Engineer: The target is the nitrite reductase small subunit from Corynebacterium: MTVTTATRTFTVCRAEELEENLGAGVLLPDGTQIALFRVPTGEPDRAGRMPDSTVFAVSNIDPYSGAAVISRGIVGEVDGEPTVASPLLKQRFSLSDGHSLEDADHRLAVYPVETSGGRILVRC

The starting nanobody, numbered sequentially along its chain, is: EVQLVESGGGLVQAGGSLRLSCAASGFTFSSSRMGWYRQAPGKQRVVVASISSLGYKYYPDSVKGRFTISRDNAKNTVYLQMNSLKPEDTAVYYCAKIIPDYSRYGVHWGQGTQVTVSS

Modelled complex:
Amino acid sequence: MTVTTATRTFTVCRAEELEENLGAGVLLPDGTQIALFRVPTGEPDRAGRMPDSTVFAVSNIDPYSGAAVISRGIVGEVDGEPTVASPLLKQRFSLSDGHSLEDADHRLAVYPVETSGGRILVRC
Amino acid sequence: EVQLVESGGGLVQAGGSLRLSCAASGFTFSSSRMGWYRQAPGKQRVVVASISSLGYKYYPDSVKGRFTISRDNAKNTVYLQMNSLKPEDTAVYYCAKIIPDYSRYGVHWGQGTQVTVSS
């Protein structure tokens, strides 16, 4: 197991601190504002284990308004894809790729997330 | 460098079917969300289907149950099967590479293909 690339990884919180379907706003040390969501529908991890929930990290900045509000958004799903609806304009974004489902012109940045030692790590 | 080439449009009677294809090149197709959008005369361009890299599909209510998006990653092609067509489906249909990266804005559009549904 040799790491051949340098990546920036931030430890942001313990996994148990995230309440399911409620967003948590986090300011990363580089000034990036993110929203974390723990969603009950899981996907297999790389070892093939099915978690009861999956953690997603997206920008906290609503791309329509510029306001840091996505962490207050409402979690939902479309065809099994987890989504978040902005609290201001109700636009829905995929939590997996950030796409605004109804509008080609906007998206949220999405950040890779890992769980290690019970902690949530976000990679930029 | 991104190229999206639509085909399969045409004139069809109400109740009929068409299948649109979009051949894609110049990017990593398998990691991209792809979509079909349409623009009727005097209207703004709106989504009619999208498909994530993982296969999740989205349809607005106006076409749900009638339209089906699919992708073939081996052929770098996205399809739109349109059934039970109505005159209100008349529009130019555009293939879209929606966004593979964390860009705030990055949709690429094809040239469009005309679909005309006669009453």

Analyst: All structures and effects on binding described here are computed predictions, not laboratory measurements.

Engineer: Does Arg33→His + Lys57→Ser + Val107→Ile give this binder better affinity than the starting design has?

Analyst: No, far poorer predicted affinity. Originally, binder Arg33 forms salt bridges with target Glu81 and Asp97, Lys57 makes a backbone hydrogen bond to target Asp79, and Val107 rests against target Ala104. The variant has no reliable placement. Losing the salt bridges is a plausible cause, but the mutations are not separated here.

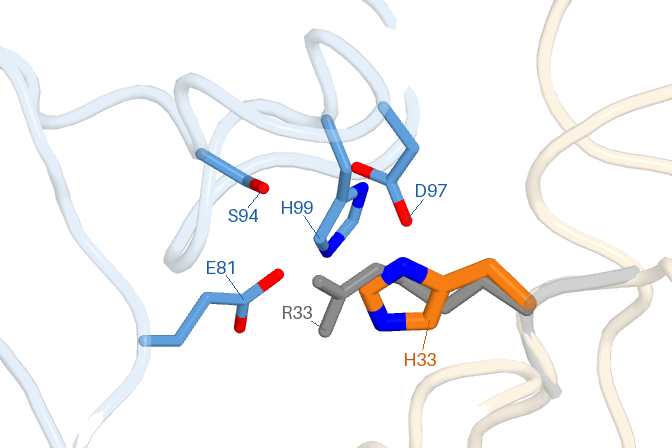
Arg33→His overlaid on the earlier pose, with the old side chain gray, the new one orange, and target Glu81, Asp97 and His99 blue. In every panel, a dashed line is a polar contact in that particular model; the discussion ignores those that don't recur across predictions.

Engineer: Does the Ile99→Pro + Asp101→Pro + Arg104→Glu + Tyr105→Asp design bind less or more avidly?

Analyst: Far less avidly, by prediction. In the binder's CDR3, Ile99 and Asp101 only graze target Arg107, while Arg104 and Tyr105 have no consistent partner. Such sparse contacts don't explain the loss, though prolines and added negative charge could alter the loop's shape.

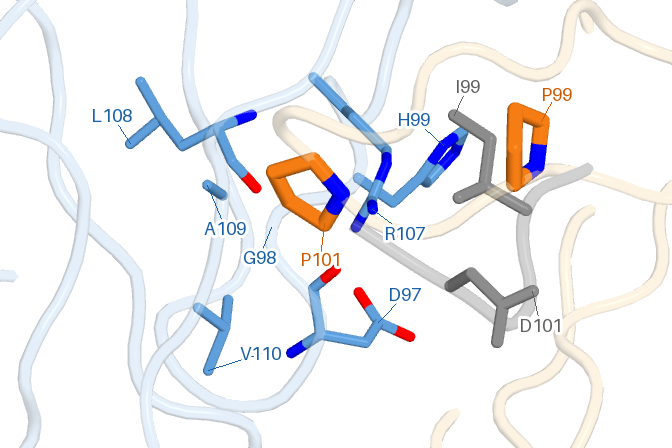
Asp101→Pro and Ile99→Pro overlaid on the earlier pose, near target Asp97, His99 and Arg107.

Engineer: Tell me if Pro100→Ser compromises binding.

Analyst: It doesn't; it strengthens predicted binding, and this becomes the working design. Binder Pro100 has no lasting contact, whereas serine lies against target Asp97 and hydrogen-bonds to its backbone. That bond, perhaps helped by a freer loop, seems to outweigh the lost contact between binder Tyr102 and target Arg107.

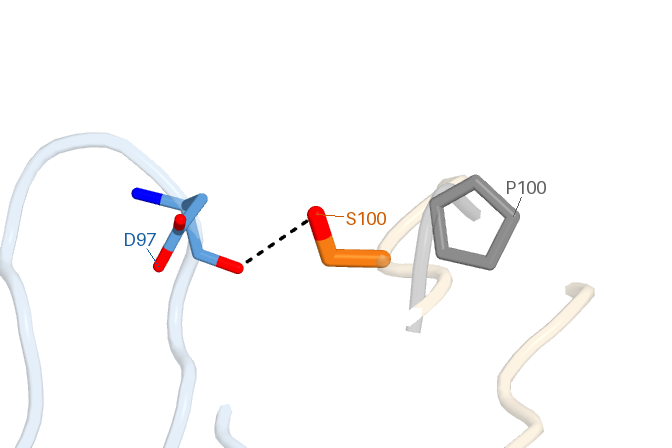
Pro100→Ser beside target Asp97.

Engineer: Does Asp101→Arg render the binder less effective?

Analyst: Yes, it is predicted to be far less effective. Binder Asp101 sits at the edge of target Arg107, and with arginine there no dependable complex emerges. Reversing the charge may set two positive side chains against each other.

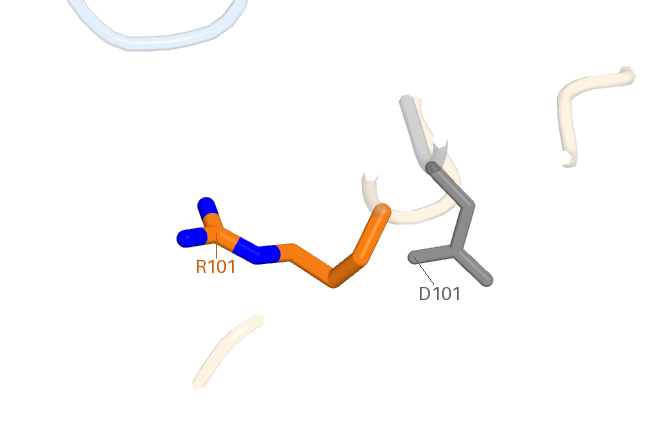
A close-up of the binder's Asp101→Arg mutation.

Engineer: Does the Tyr105→Asp design lose or gain affinity?

Analyst: It loses a great deal of predicted affinity. With Ser100 in place, binder Tyr105 leans on target Arg107 and hydrogen-bonds to the backbone of target Ala104. The variant docks unconvincingly, possibly because a short aspartate cannot replace the ring's reach in this arrangement of the loop.

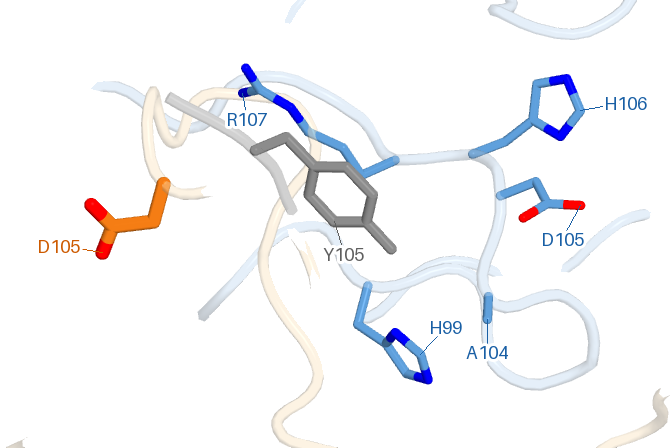
Tyr105→Asp overlaid on the earlier pose, near target Ala104, Asp105 and Arg107.

Engineer: Does Tyr56→Ile + Tyr58→Phe + Ser100→His + Ser103→Gln give better affinity than the working design has?

Analyst: No, much poorer computed affinity, with no clear binding position. Binder Tyr56 covers target Asp79, Gly80 and Glu81, while Tyr58 lies on target Val78 and Leu101 and hydrogen-bonds to target Glu102. The mutations remove the first ring, the second ring's hydroxyl and the serine that bonds to target Asp97; binder Ser103 has little contact to lose. Any of these could contribute.

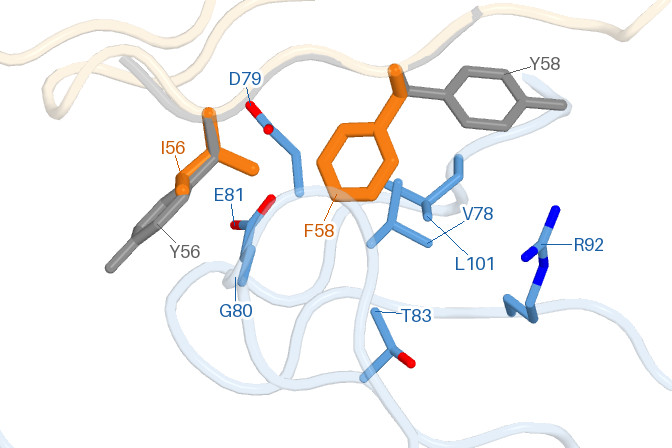
Tyr58→Phe and Tyr56→Ile overlaid on the earlier pose, near target Val78, Gly80, Glu81 and Leu101.

Engineer: With Tyr56→His alone, does it bind less or more avidly?

Analyst: Much less avidly in the prediction, and its placement becomes uncertain. Target Gly80 has no side chain, so its loop offers exposed backbone for binder Tyr56 to lie against. Histidine's smaller, more polar ring probably covers that surface less well.

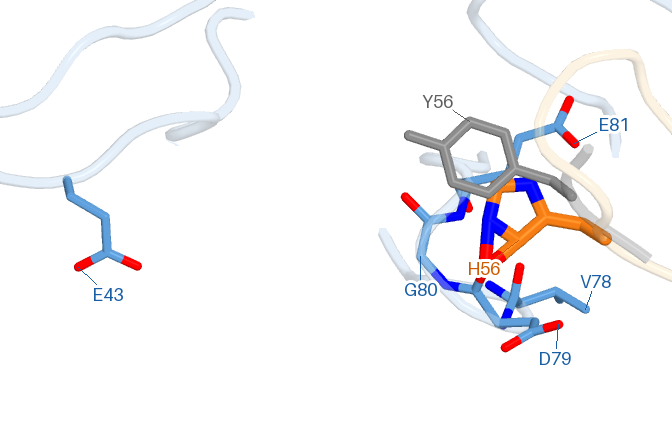
Tyr56→His beside target Asp79, Gly80 and Glu81.

Engineer: Tell me if Arg33→His by itself compromises binding.

Analyst: Yes, modelled binding is severely compromised. Binder Arg33 bridges target Glu81 and Asp97 and rests on target His99. Histidine is shorter and mostly neutral, so it probably cannot hold both acids. This mutation is enough to unsettle the complex without the accompanying changes at binder positions 57 and 107.

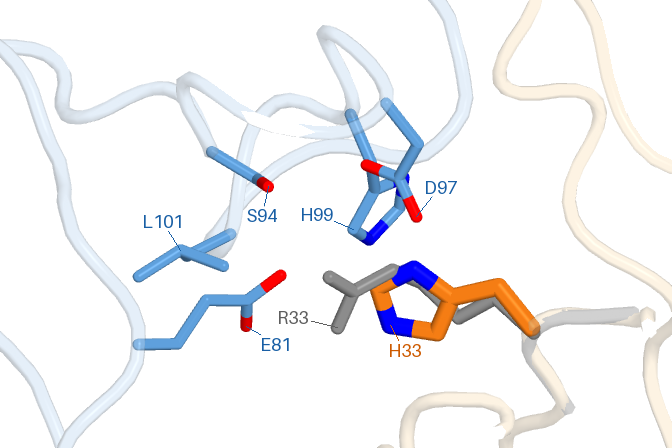
Arg33→His overlaid on the earlier pose, near target Glu81, Asp97, His99 and Leu101.

Engineer: Does Ile98→Tyr + Ile99→Pro + Val107→Thr make the binder less effective?

Analyst: No, it is predicted to be more effective, and all three mutations join the working design. Binder Tyr98 keeps isoleucine's contact with target His99 and also reaches target Ala104. Pro99 meets target His99 through packing and a backbone hydrogen bond, where isoleucine has no stable partner. Thr107 has valine's shape plus a hydroxyl, and adds hydrogen bonds to target Asp105 and the target's Ala104 backbone.

The binder also shifts, so its Tyr37 bonds to that same backbone, while Ser100 gains a backbone hydrogen bond and Asp101 a salt bridge to target Arg107. The credit belongs to the set.

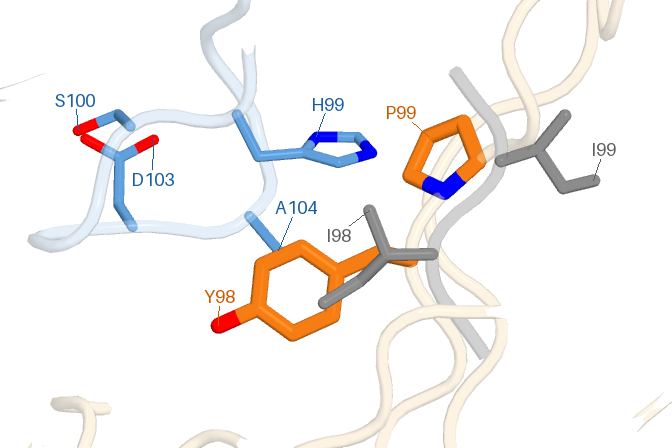
Ile98→Tyr and Ile99→Pro beside target His99 and Ala104.

Engineer: Does Tyr56→Phe lose or gain affinity relative to that design?

Analyst: It loses predicted affinity. Phenylalanine touches target Asp79, Gly80 and Glu81 just as tyrosine does, so the contacts don't explain the drop. The hydroxyl may simply suit this acidic, polar loop better.

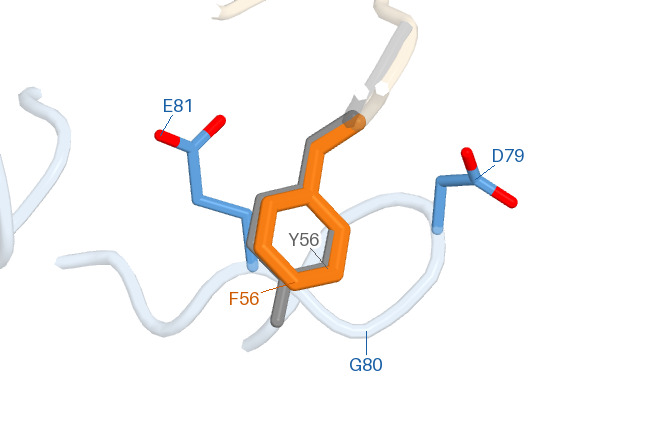
Tyr56→Phe beside target Asp79, Gly80 and Glu81.

Engineer: Does Ser52→Arg + Tyr56→Phe + Tyr98→Asp + Asp101→Ile give better affinity?

Analyst: No, far poorer expected affinity, and no trustworthy complex. Besides repeating the unfavorable phenylalanine, this design removes the binder's Tyr98 ring from target His99 and Ala104 and gives up the salt bridge to target Arg107. Arginine might also crowd the spot where binder Ser52 skims target Glu81 and Asp97. The individual effects are unresolved.

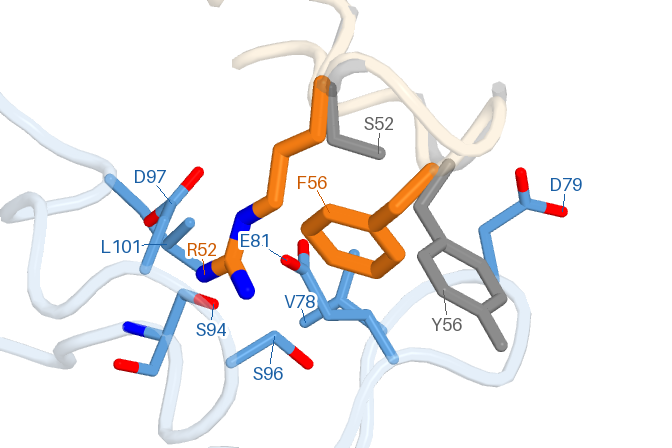
Tyr56→Phe and Ser52→Arg overlaid on the earlier pose, near target Asp79, Glu81 and Asp97.

Engineer: Does the Ser52→Asp + Tyr58→Thr + Thr107→Asn design bind less or more avidly?

Analyst: Far less avidly, as modelled, with no settled position. Aspartate at binder position 52 could repel target Glu81 and Asp97. Threonine is probably too small to replace Tyr58 over the target's hydrophobic Val78 and Leu101, and asparagine may not reproduce Thr107's fit at target Ala104 and Asp105.

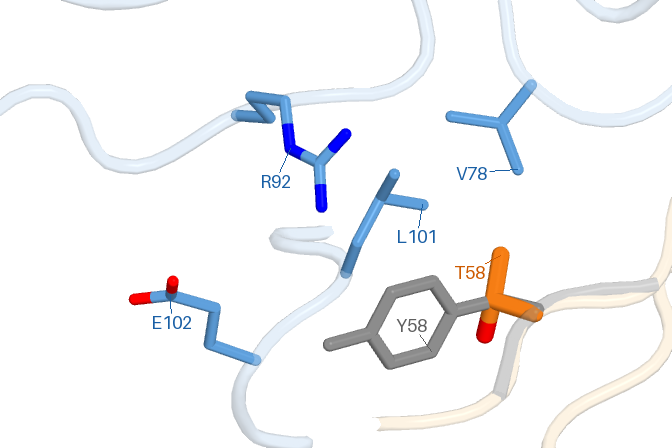
Tyr58→Thr overlaid on the earlier pose, near target Val78, Leu101 and Glu102.

Engineer: Tell me if Tyr98→Asn + Asp101→Pro + Tyr102→Pro + Gly106→Asn compromises binding.

Analyst: Yes, predicted binding is compromised. Binder Asn98 hydrogen-bonds to target His99 but no longer reaches target Ala104. Pro101 trades the bonds to target Arg107 for packing against target Asp97 and Val110, while binder Pro102 and Asn106 make little or no contact. Hydrogen bonds from binder Tyr37, Ser100 and Thr107 to target Ala104, Arg107 and Asp105, respectively, also disappear, suggesting a looser fit overall.

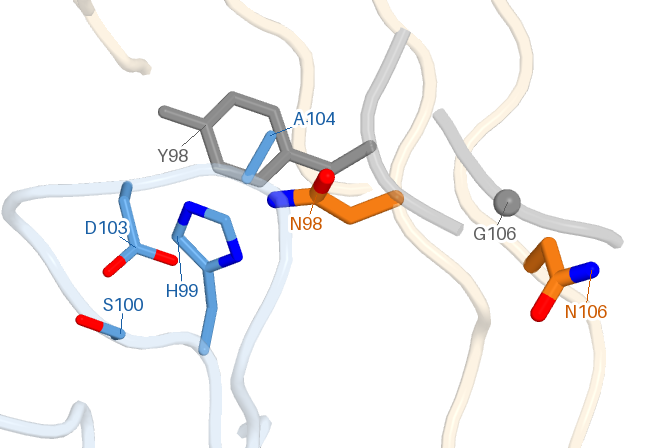
Tyr98→Asn and Gly106→Asn with target His99, Asp103 and Ala104.

Engineer: Does Ser52→Asn + Asp101→Pro + Arg104→Asp + Tyr105→Asp render the binder less effective?

Analyst: No, more effective by prediction, making this the working design. Binder Asn52 hydrogen-bonds to target Glu81, which serine only brushes. Pro101 again exchanges the salt bridge for target Asp97 and Val110, but now the loop gathers around target Arg107: binder Ser103 and Asp105 make backbone hydrogen bonds to it, Pro99 rests against it, and Asp104 just reaches it. The replaced Arg104 and Tyr105 have no steady partners.

Binder Tyr102 also gains target Pro112, although Tyr98 loses target Ala104 and Thr107 loses target Asp105. No mutation is isolated, and since Asp101→Pro and Tyr105→Asp also appear in losing designs, their value probably depends on the surrounding loop.

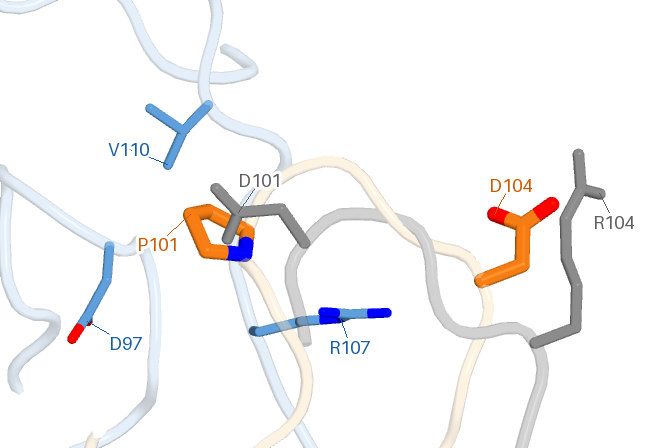
Asp101→Pro and Arg104→Asp with target Asp97, Arg107 and Val110.

Engineer: Does Lys57→Ile + Tyr98→Ile + Pro99→Ile + Pro101→Glu lose or gain affinity?

Analyst: Neither; predicted affinity is about equal, so the working design stays. The binder sits differently, however, and its position 57 loses the bond to target Asp79. Binder Ile98 and Ile99 leave target His99 for target Pro44, Gly48, Arg49 and Met50, while Glu101 forms a salt bridge with target Arg38 and hydrogen-bonds to target Ser53. A similar outcome can thus conceal a different interface.

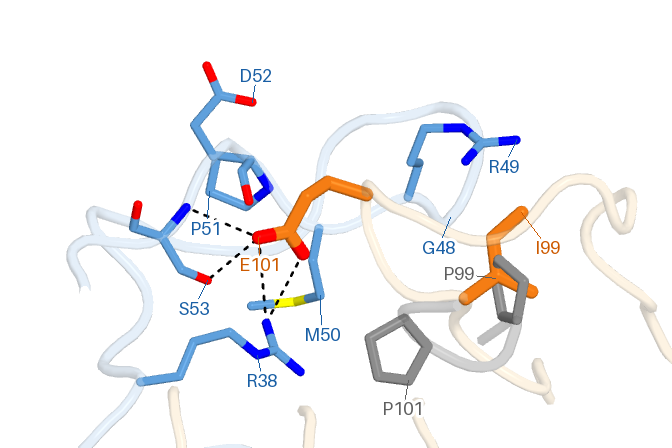
Pro101→Glu and Pro99→Ile, with the old binder overlaid on the new pose, near target Arg38, Met50 and Ser53.

Engineer: Does Tyr98→His + Pro99→His + Ser100→Trp give better affinity than the working design has?

Analyst: No, much poorer predicted affinity. Binder Tyr98 and Pro99 both lie against target His99, and Ser100 makes a backbone hydrogen bond to target Arg107. The variant cannot be placed reliably, perhaps because removing proline's constraint and inserting a bulky tryptophan distorts this stretch.

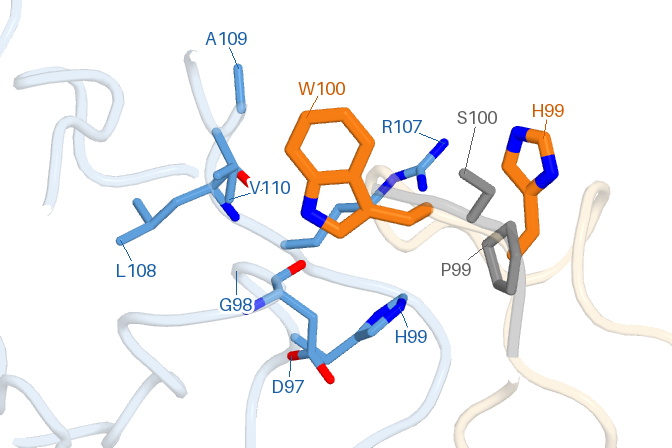
Ser100→Trp and Pro99→His overlaid on the earlier pose, near target Asp97, His99 and Arg107.

Engineer: Does the Pro101→Tyr + Asp104→Glu + Asp105→Trp design bind less or more avidly?

Analyst: Less avidly, as computed. Binder Tyr101 and Glu104 make backbone hydrogen bonds to target Arg107, but those from binder positions 103 and 105 vanish, and Trp105 finds no regular partner. Proline's packing against target Asp97 and Val110 goes too, as does binder Tyr102's against target Pro112. Binder Tyr98 regains target Ala104, apparently without making up the difference.

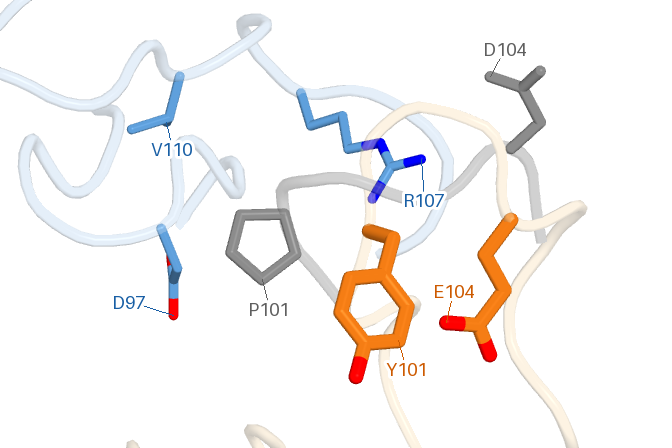
Pro101→Tyr and Asp104→Glu with target Asp97, Arg107 and Val110.

Engineer: Which design is best overall?

Analyst: The one carrying Ser52→Asn + Ile98→Tyr + Ile99→Pro + Pro100→Ser + Asp101→Pro + Arg104→Asp + Tyr105→Asp + Val107→Thr. It is predicted to bind far better than the start, with moderate confidence in its interface: EVQLVESGGGLVQAGGSLRLSCAASGFTFSSSRMGWYRQAPGKQRVVVASINSLGYKYYPDSVKGRFTISRDNAKNTVYLQMNSLKPEDTAVYYCAKYPSPYSDDGTHWGQGTQVTVSS

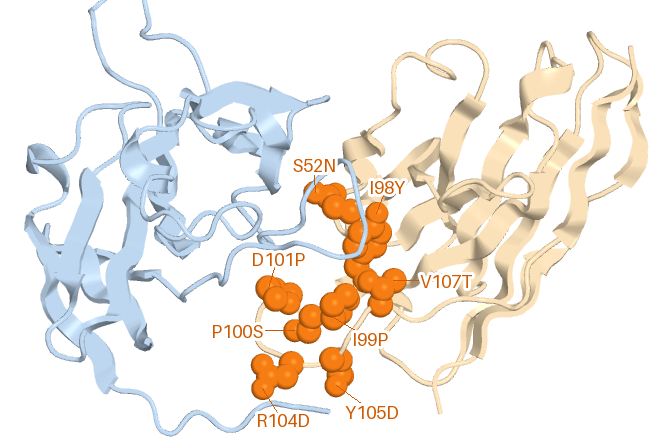
The whole final complex, with the target pale blue, the binder pale orange and side chains that differ from the start as orange spheres.

Engineer: What does this target want from a binder?

Analyst: The predictions most clearly favor arginine at binder position 33, pairing with target Glu81 and Asp97, and tyrosine at 56, covering the loop around target Gly80. Single mutations support both. Evidence from combined mutations points to an aromatic ring at 58 over target Val78 and Leu101, and a neutral hydrogen-bonding side chain at 52 beside target Glu81.

In the binder's CDR3, they favor Tyr98 and Pro99 against target His99, a small serine at 100, and Pro101 and Tyr102 against target Val110, within an acidic loop that offers backbone hydrogen bonds to target Arg107. Binder Thr107 and framework Tyr37 and Trp109 surround target Ala104. Most of these loop preferences are supported only in combination.

The predictions argue against histidine at binder position 33 and histidine or phenylalanine at 56. More tentatively, they discourage positive charge at 101, either charge at 52, and bulky rings at 100.